The target is a bacterial thioredoxin domain-containing protein.

Target sequence: MIKEITNTDYKETIAATPAGVCIVFKELCPHCKNMEKVLEKFGQLMPAAVLLGLDIQKNPDAAKALGAERAPTVCVIKDGAVRRTKTGLMNPKELLALYQMG

Starting minibinder sequence: MKLVRELMELMGVSERTQRRVIRILMAGGSDAERRVRRALRRLEPKLSPFEVNNIVALAMKEAREEMQ

Computed backbone of the complex, before any changes:
Amino acid sequence: MIKEITNTDYKETIAATPAGVCIVFKELCPHCKNMEKVLEKFGQLMPAAVLLGLDIQKNPDAAKALGAERAPTVCVIKDGAVRRTKTGLMNPKELLALYQMG
Amino acid sequence: MKLVRELMELMGVSERTQRRVIRILMAGGSDAERRVRRALRRLEPKLSPFEVNNIVALAMKEAREEMQ
């Protein structure tokens, strides 16, 4: 289940996240809907991962802070900090590789 | 054990190691988690501790659910 975060709570939520993924998305975005399905599969394979979502149109300050210029962008979180971002589509194997990258 | 097989396949774990892990999980026992972790470390030394922990977490979750 993807938890939405905002301009006002993203710092605290990320700081409290040992490991997870945040998708930066927008409304009326087919690529974002595809990535939501990828995150659902990823969550089945990685049950300990925290899944977060951030609407870039409603939360531009938070999106900029996370290094996301466009949707969809995936941010990997480890030890309470964003470690990597990647913009664009990816399949579950590619997301898994990004997540587990050293 | 469908999901843990899928995860191991996506992570490039050899088929031989996958069979060993599944055999341990099917046999069960109180030390199954430790035996799975040991097998992965020995047979797949290129996996990081993070990667091993992720496989083990899914394996134990799936094993618990199949006992219900």

All structures here are computed, and every effect on binding is an estimate that no experiment has tested.

## Design 1: F50→H

If the binder adopts F50→H, is the mutation worth keeping?

Result: No, predicted binding declines. F50, on the binder's fourth helix, rests against target residues A19, K78, Y99 and Q100, whereas histidine finds no lasting partner. Binder L3 and M11 pick up contacts with target Q44 and L96, respectively, but these do not compensate. The smaller, more polar ring probably covers this patch less well than phenylalanine. The starting sequence remains the working design.

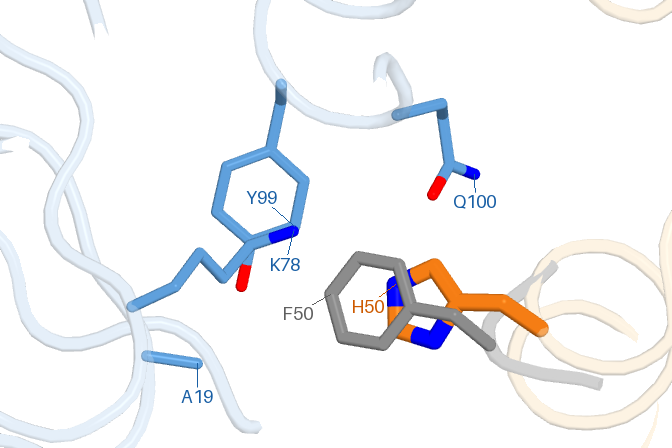
F50→H beside target A19, K78, Y99 and Q100, with the old side chain in gray, the new one in orange and target residues in blue. Dashes in these pictures mark polar contacts in a single prediction; some don't hold up in repeat predictions, and the text doesn't count them.

## Design 2: E51→M

Which direction does affinity for the target move with E51→M?

Result: Upward, by prediction. On the fourth helix, glutamate touches only target Q100, while methionine also reaches target M46. Elsewhere, binder L3 gains contact with target Q44 and L45, and binder E6 settles against target K41, although binder N54 loses its hydrogen bond to target Q100. A flexible, nonpolar chain plausibly suits the surface around M46 better than a charge that prefers water. E51→M enters the working design.

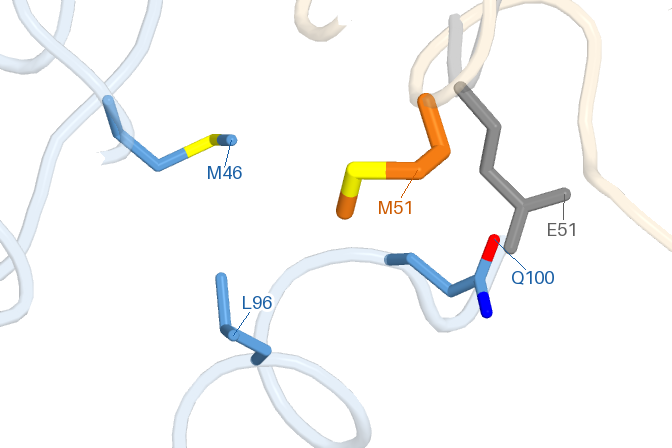
E51→M with target M46, L96 and Q100.

## Design 3: N54→Y

Is binding to the target enhanced by the N54→Y variant?

Result: No, it is predicted to be greatly diminished. Asparagine on the fourth helix lies against target M46, and tyrosine adds target Y99 and Q100. However, binder E6, L10 and M11 lose their packing against target K41, L96 and Q100, respectively. The bulky ring may win local contacts at the price of unseating the first helix. The working design keeps N54.

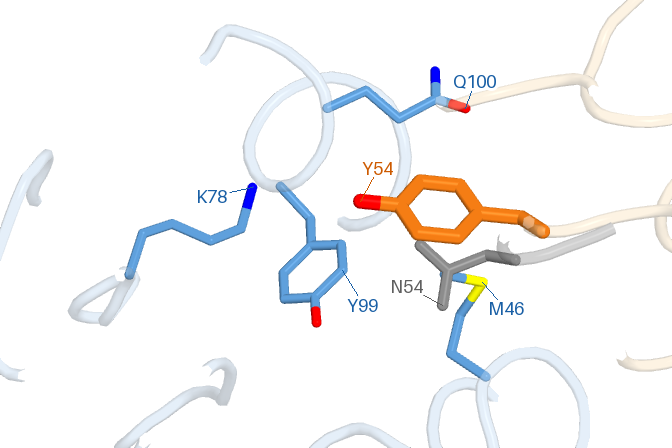
N54→Y with target M46, K78, Y99 and Q100.

## Design 4: E33→R

Would E33→R be worth keeping for the sake of binding?

Result: Not especially; computed binding barely changes. Position 33 lies on the binder's third helix, where neither side chain engages the target consistently. That is probably why even a reversal of charge matters so little. The mutation is not carried forward.

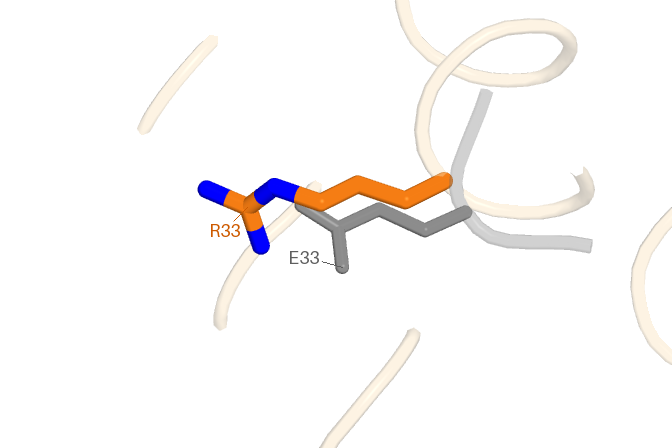
E33→R, with no target residue near enough to be shown.

## Design 5: L58→Y

Which way does affinity go with L58→Y?

Result: Sharply downward, in the prediction. L58 on the fourth helix meets target L45 and P47, a nonpolar surface well matched to leucine. With tyrosine, the binder cannot be placed reliably on the target, so its new contacts are unknown. A longer, rigid side chain with a polar tip may simply not fit. L58 stays.

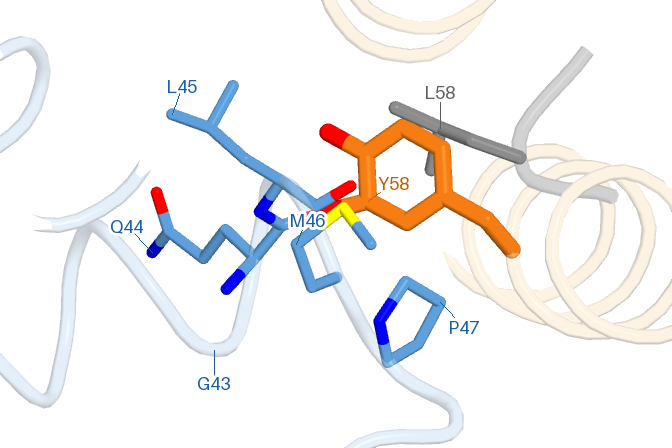
L58→Y with target G43, Q44, L45, M46 and P47.

## Design 6: L10→E/F50→L/L58→S/K61→V

Does L10→E/F50→L/L58→S/K61→V enhance binding?

Result: No, expected binding is much weaker. In the working design, L10 touches target L96, F50 covers target A19, K78 and Y99, L58 meets target L45 and P47, and K61 also meets P47. The variant has no trustworthy bound arrangement. Adding a charge and shrinking the other side chains probably strips away nonpolar contact, but no single mutation can be blamed. None is kept.

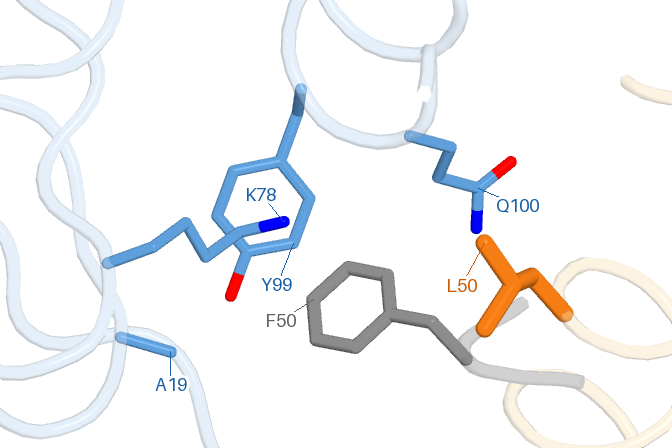
F50→L with target A19, K78, Y99 and Q100.

## Design 7: L3→I

If L3→I is adopted, does it earn its place?

Result: No, modelled binding falls steeply. Leucine on the first helix touches target Q44 and L45, while isoleucine retains only L45. Binder S48 also loses a hydrogen bond to target Q100. The two side chains are equal in size, but isoleucine branches nearer the backbone, which suggests that shape matters here as well as hydrophobicity. L3 remains.

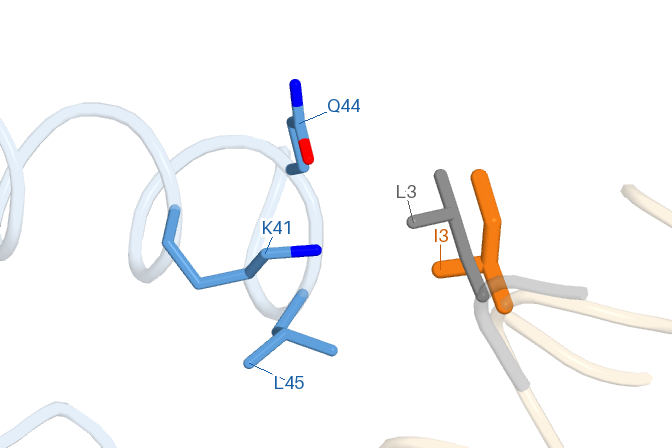
L3→I with target K41, Q44 and L45.

## Design 8: L43→E/K46→N/N53→D/N54→Q

Where does affinity move with L43→E/K46→N/N53→D/N54→Q?

Result: Upward, as computed. Binder positions 43, on the third helix, and 53, on the fourth, have no persistent target partner before or after. In the loop between those helices, the new N46 just grazes target Q100, and binder Q54 lies against target M46 as asparagine does. These contacts do not explain the gain, and the credit cannot be divided. All four mutations join the working design.

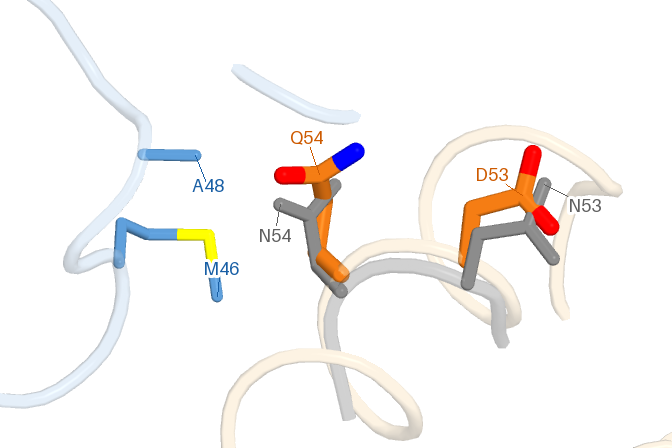
N54→Q/N53→D with target M46 and A48.

## Design 9: S48→Q

Is binding strengthened by S48→Q?

Result: No, it is predicted to weaken greatly. From its loop, binder S48 nestles against target Q100 and forms hydrogen bonds with it, including through the backbone. Glutamine holds none of these contacts. Binder L10 gains target K93, but binder E6 and M11 lose packing against target K41 and L96. Serine's short side chain probably allows a close approach that glutamine cannot reproduce. S48 is retained.

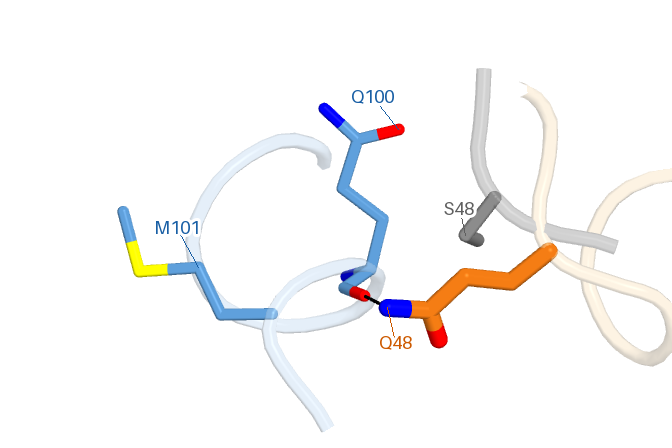
S48→Q with target Q100 and M101.

## Design 10: L7→Y

Is L7→Y a mutation to keep for binding purposes?

Result: No, predicted binding drops a long way. L7, on the first helix, sits among target L45, M46 and L96, all hydrophobic. The tyrosine variant yields no dependable model of the complex. Its ring may be too large for the site, and its hydroxyl may lack a partner there. The working design is unchanged.

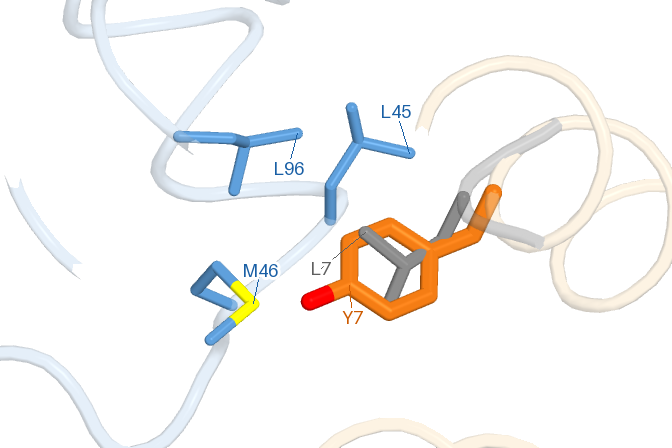
L7→Y with target L45, M46 and L96.

## Design 11: E6→D/S48→N/F50→M/L58→F

In which direction does E6→D/S48→N/F50→M/L58→F take affinity?

Result: Far downward, by prediction. Beforehand, binder E6 forms a salt bridge with target K41 and touches target L45. Binder S48 bonds to target Q100, F50 covers the patch around target Y99, and L58 meets target L45 and P47. Afterward, the binder's placement is uncertain. Each mutation preserves broad chemistry while altering length or shape, so fit is a likely problem, though the individual effects cannot be separated. All are set aside.

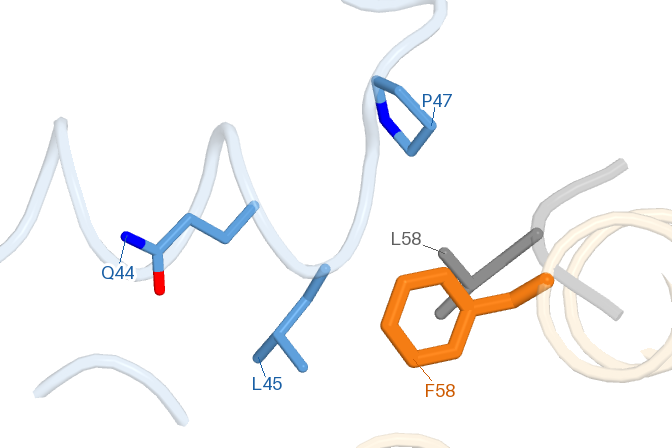
L58→F with target Q44, L45 and P47.

## Design 12: M51→E/Q54→K/K61→E/E62→Q

Does the M51→E/Q54→K/K61→E/E62→Q variant bind more tightly?

Result: No, computed binding is greatly diminished. On the working design's fourth helix, M51 touches target M46 and Q100, Q54 touches target M46, K61 touches target P47, and E62 has no regular partner. The variant does not dock convincingly. Undoing the helpful E51→M and placing charges beside target M46 may both contribute, but this design isolates neither. Nothing is carried forward.

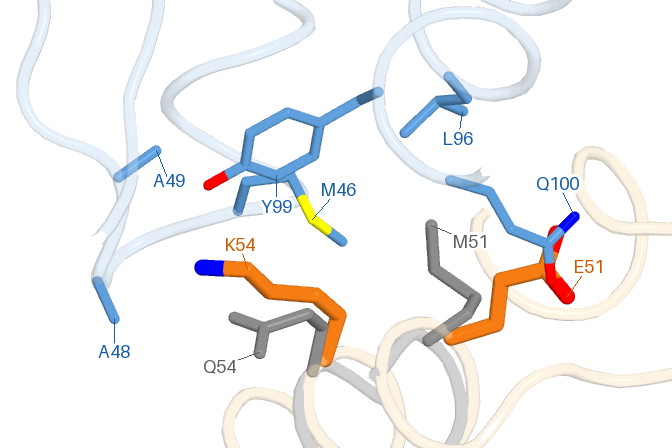
M51→E/Q54→K, with the variant overlaid on the earlier design's pose, beside target M46, A48, A49, L96, Y99 and Q100.

## Design 13: L7→N

If L7→N is introduced, should it stay?

Result: No, expected binding declines severely. Leucine's contacts with target L45, M46 and L96 give way to a hydrogen bond to the backbone of L45. Binder M51 and Q54 gain target Y99, while binder L3 and E6 lose packing against target L45 and K41. Taken with L7→Y, this suggests that the site needs a nonpolar side chain of about leucine's size, which a hydrogen bond does not replace. L7 stays.

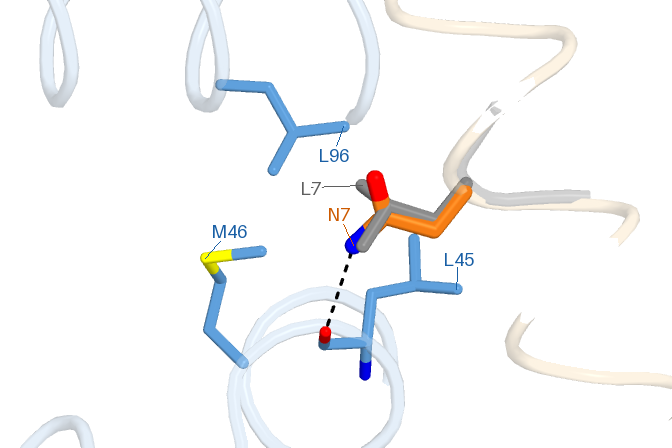
L7→N with target L45, M46 and L96.

## Design 14: L47→Q

Which way does L47→Q shift affinity?

Result: Downward, in the model. At this binder loop position, leucine and glutamine alike only brush target Q100, so the contacts leave the decline unexplained. Leucine might help hold the loop that presents S48. The working design keeps L47.

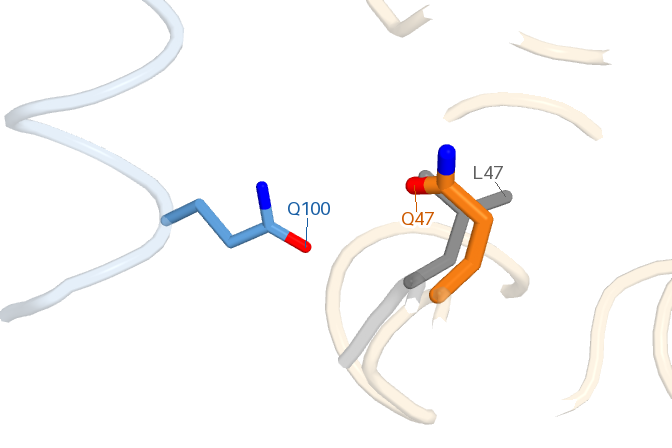
L47→Q with target Q100.

## Design 15: A57→L

Is binding enhanced by A57→L?

Result: Yes, it is predicted to be enhanced. Alanine on the fourth helix makes no sustained contact with the target, while leucine just reaches target A48. So light a touch is at best a partial explanation. The larger nonpolar side chain may fill space at the edge of the interface or steady the binder itself. A57→L joins the working design.

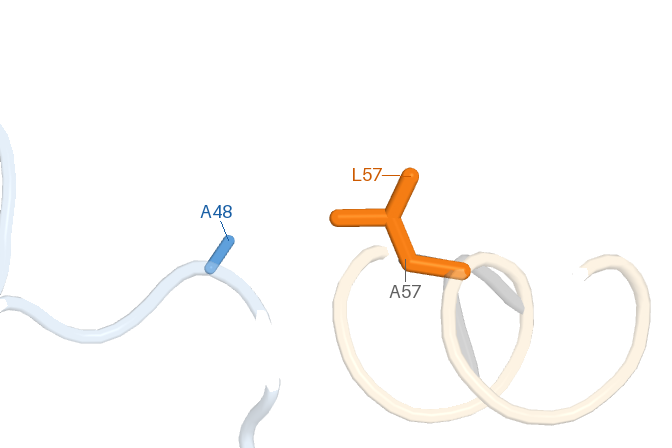
A57→L with target A48.

## Design 16: K61→R

Would adopting K61→R be worthwhile for binding?

Result: Not especially; predicted binding stays about the same. Lysine and arginine on the fourth helix both lean against target P47. Each offers a long carbon chain ending in a positive charge, which probably lets them do the same job. K61 remains.

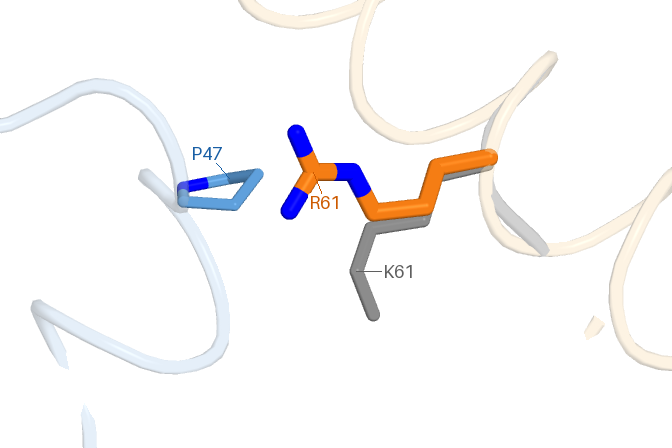
K61→R with target P47.

## Design 17: L3→F/S48→R/M51→N/K61→R

Which direction does affinity move with L3→F/S48→R/M51→N/K61→R?

Result: Steeply downward, as modelled. In the working design, L3 touches target Q44 and L45, S48 bonds to target Q100, M51 meets target M46 and Q100, and K61 meets target P47. No reliable complex emerges for the variant. Since K61→R alone changes little, suspicion falls on the added bulk at positions 3 and 48 and the added polarity at 51, without singling one out. The set is not kept.

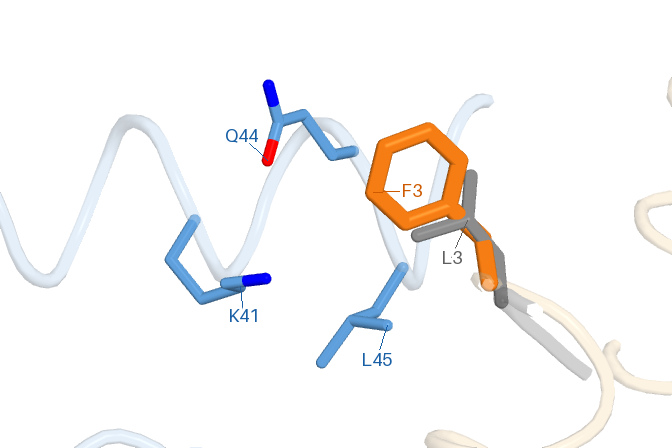
L3→F with target K41, Q44 and L45.

## The final design

The best design overall carries L43→E/K46→N/E51→M/N53→D/N54→Q/A57→L. It is predicted to bind far better than the starting sequence, and its interface is modelled with confidence.

Final sequence: MKLVRELMELMGVSERTQRRVIRILMAGGSDAERRVRRALRREEPNLSPFMVDQIVLLAMKEAREEMQ

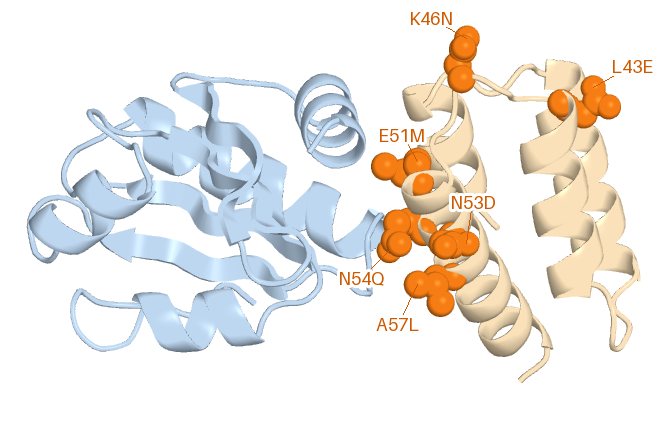
The whole final complex, with the target in pale blue, the binder in pale orange and the side chains that differ from the start as orange spheres.

## What does this target want from a binder?

The predictions favor closely fitted nonpolar side chains over target L45, M46, P47 and L96. The binder's first helix supplies L3, L7, L10 and M11, and its fourth supplies M51 and L58. Single mutations support leucine at positions 3, 7 and 58, methionine over glutamate at 51, and phenylalanine over histidine at 50, facing target A19, K78 and Y99.

Around that core, the models favor a small hydrogen-bonding serine at binder position 48 for target Q100, and leucines at 47 and 57 despite their faint contacts. Binder E6 keeps its salt bridge to target K41 and binder Q54 lies against target M46, though neither residue's contribution is isolated. Lysine and arginine serve about equally at binder position 61.

The predictions argue against tyrosine at binder positions 7, 54 and 58, asparagine at 7, glutamine at 47 or 48, and even isoleucine at 3. They favor adding modest nonpolar reach while preserving the shapes that already fit.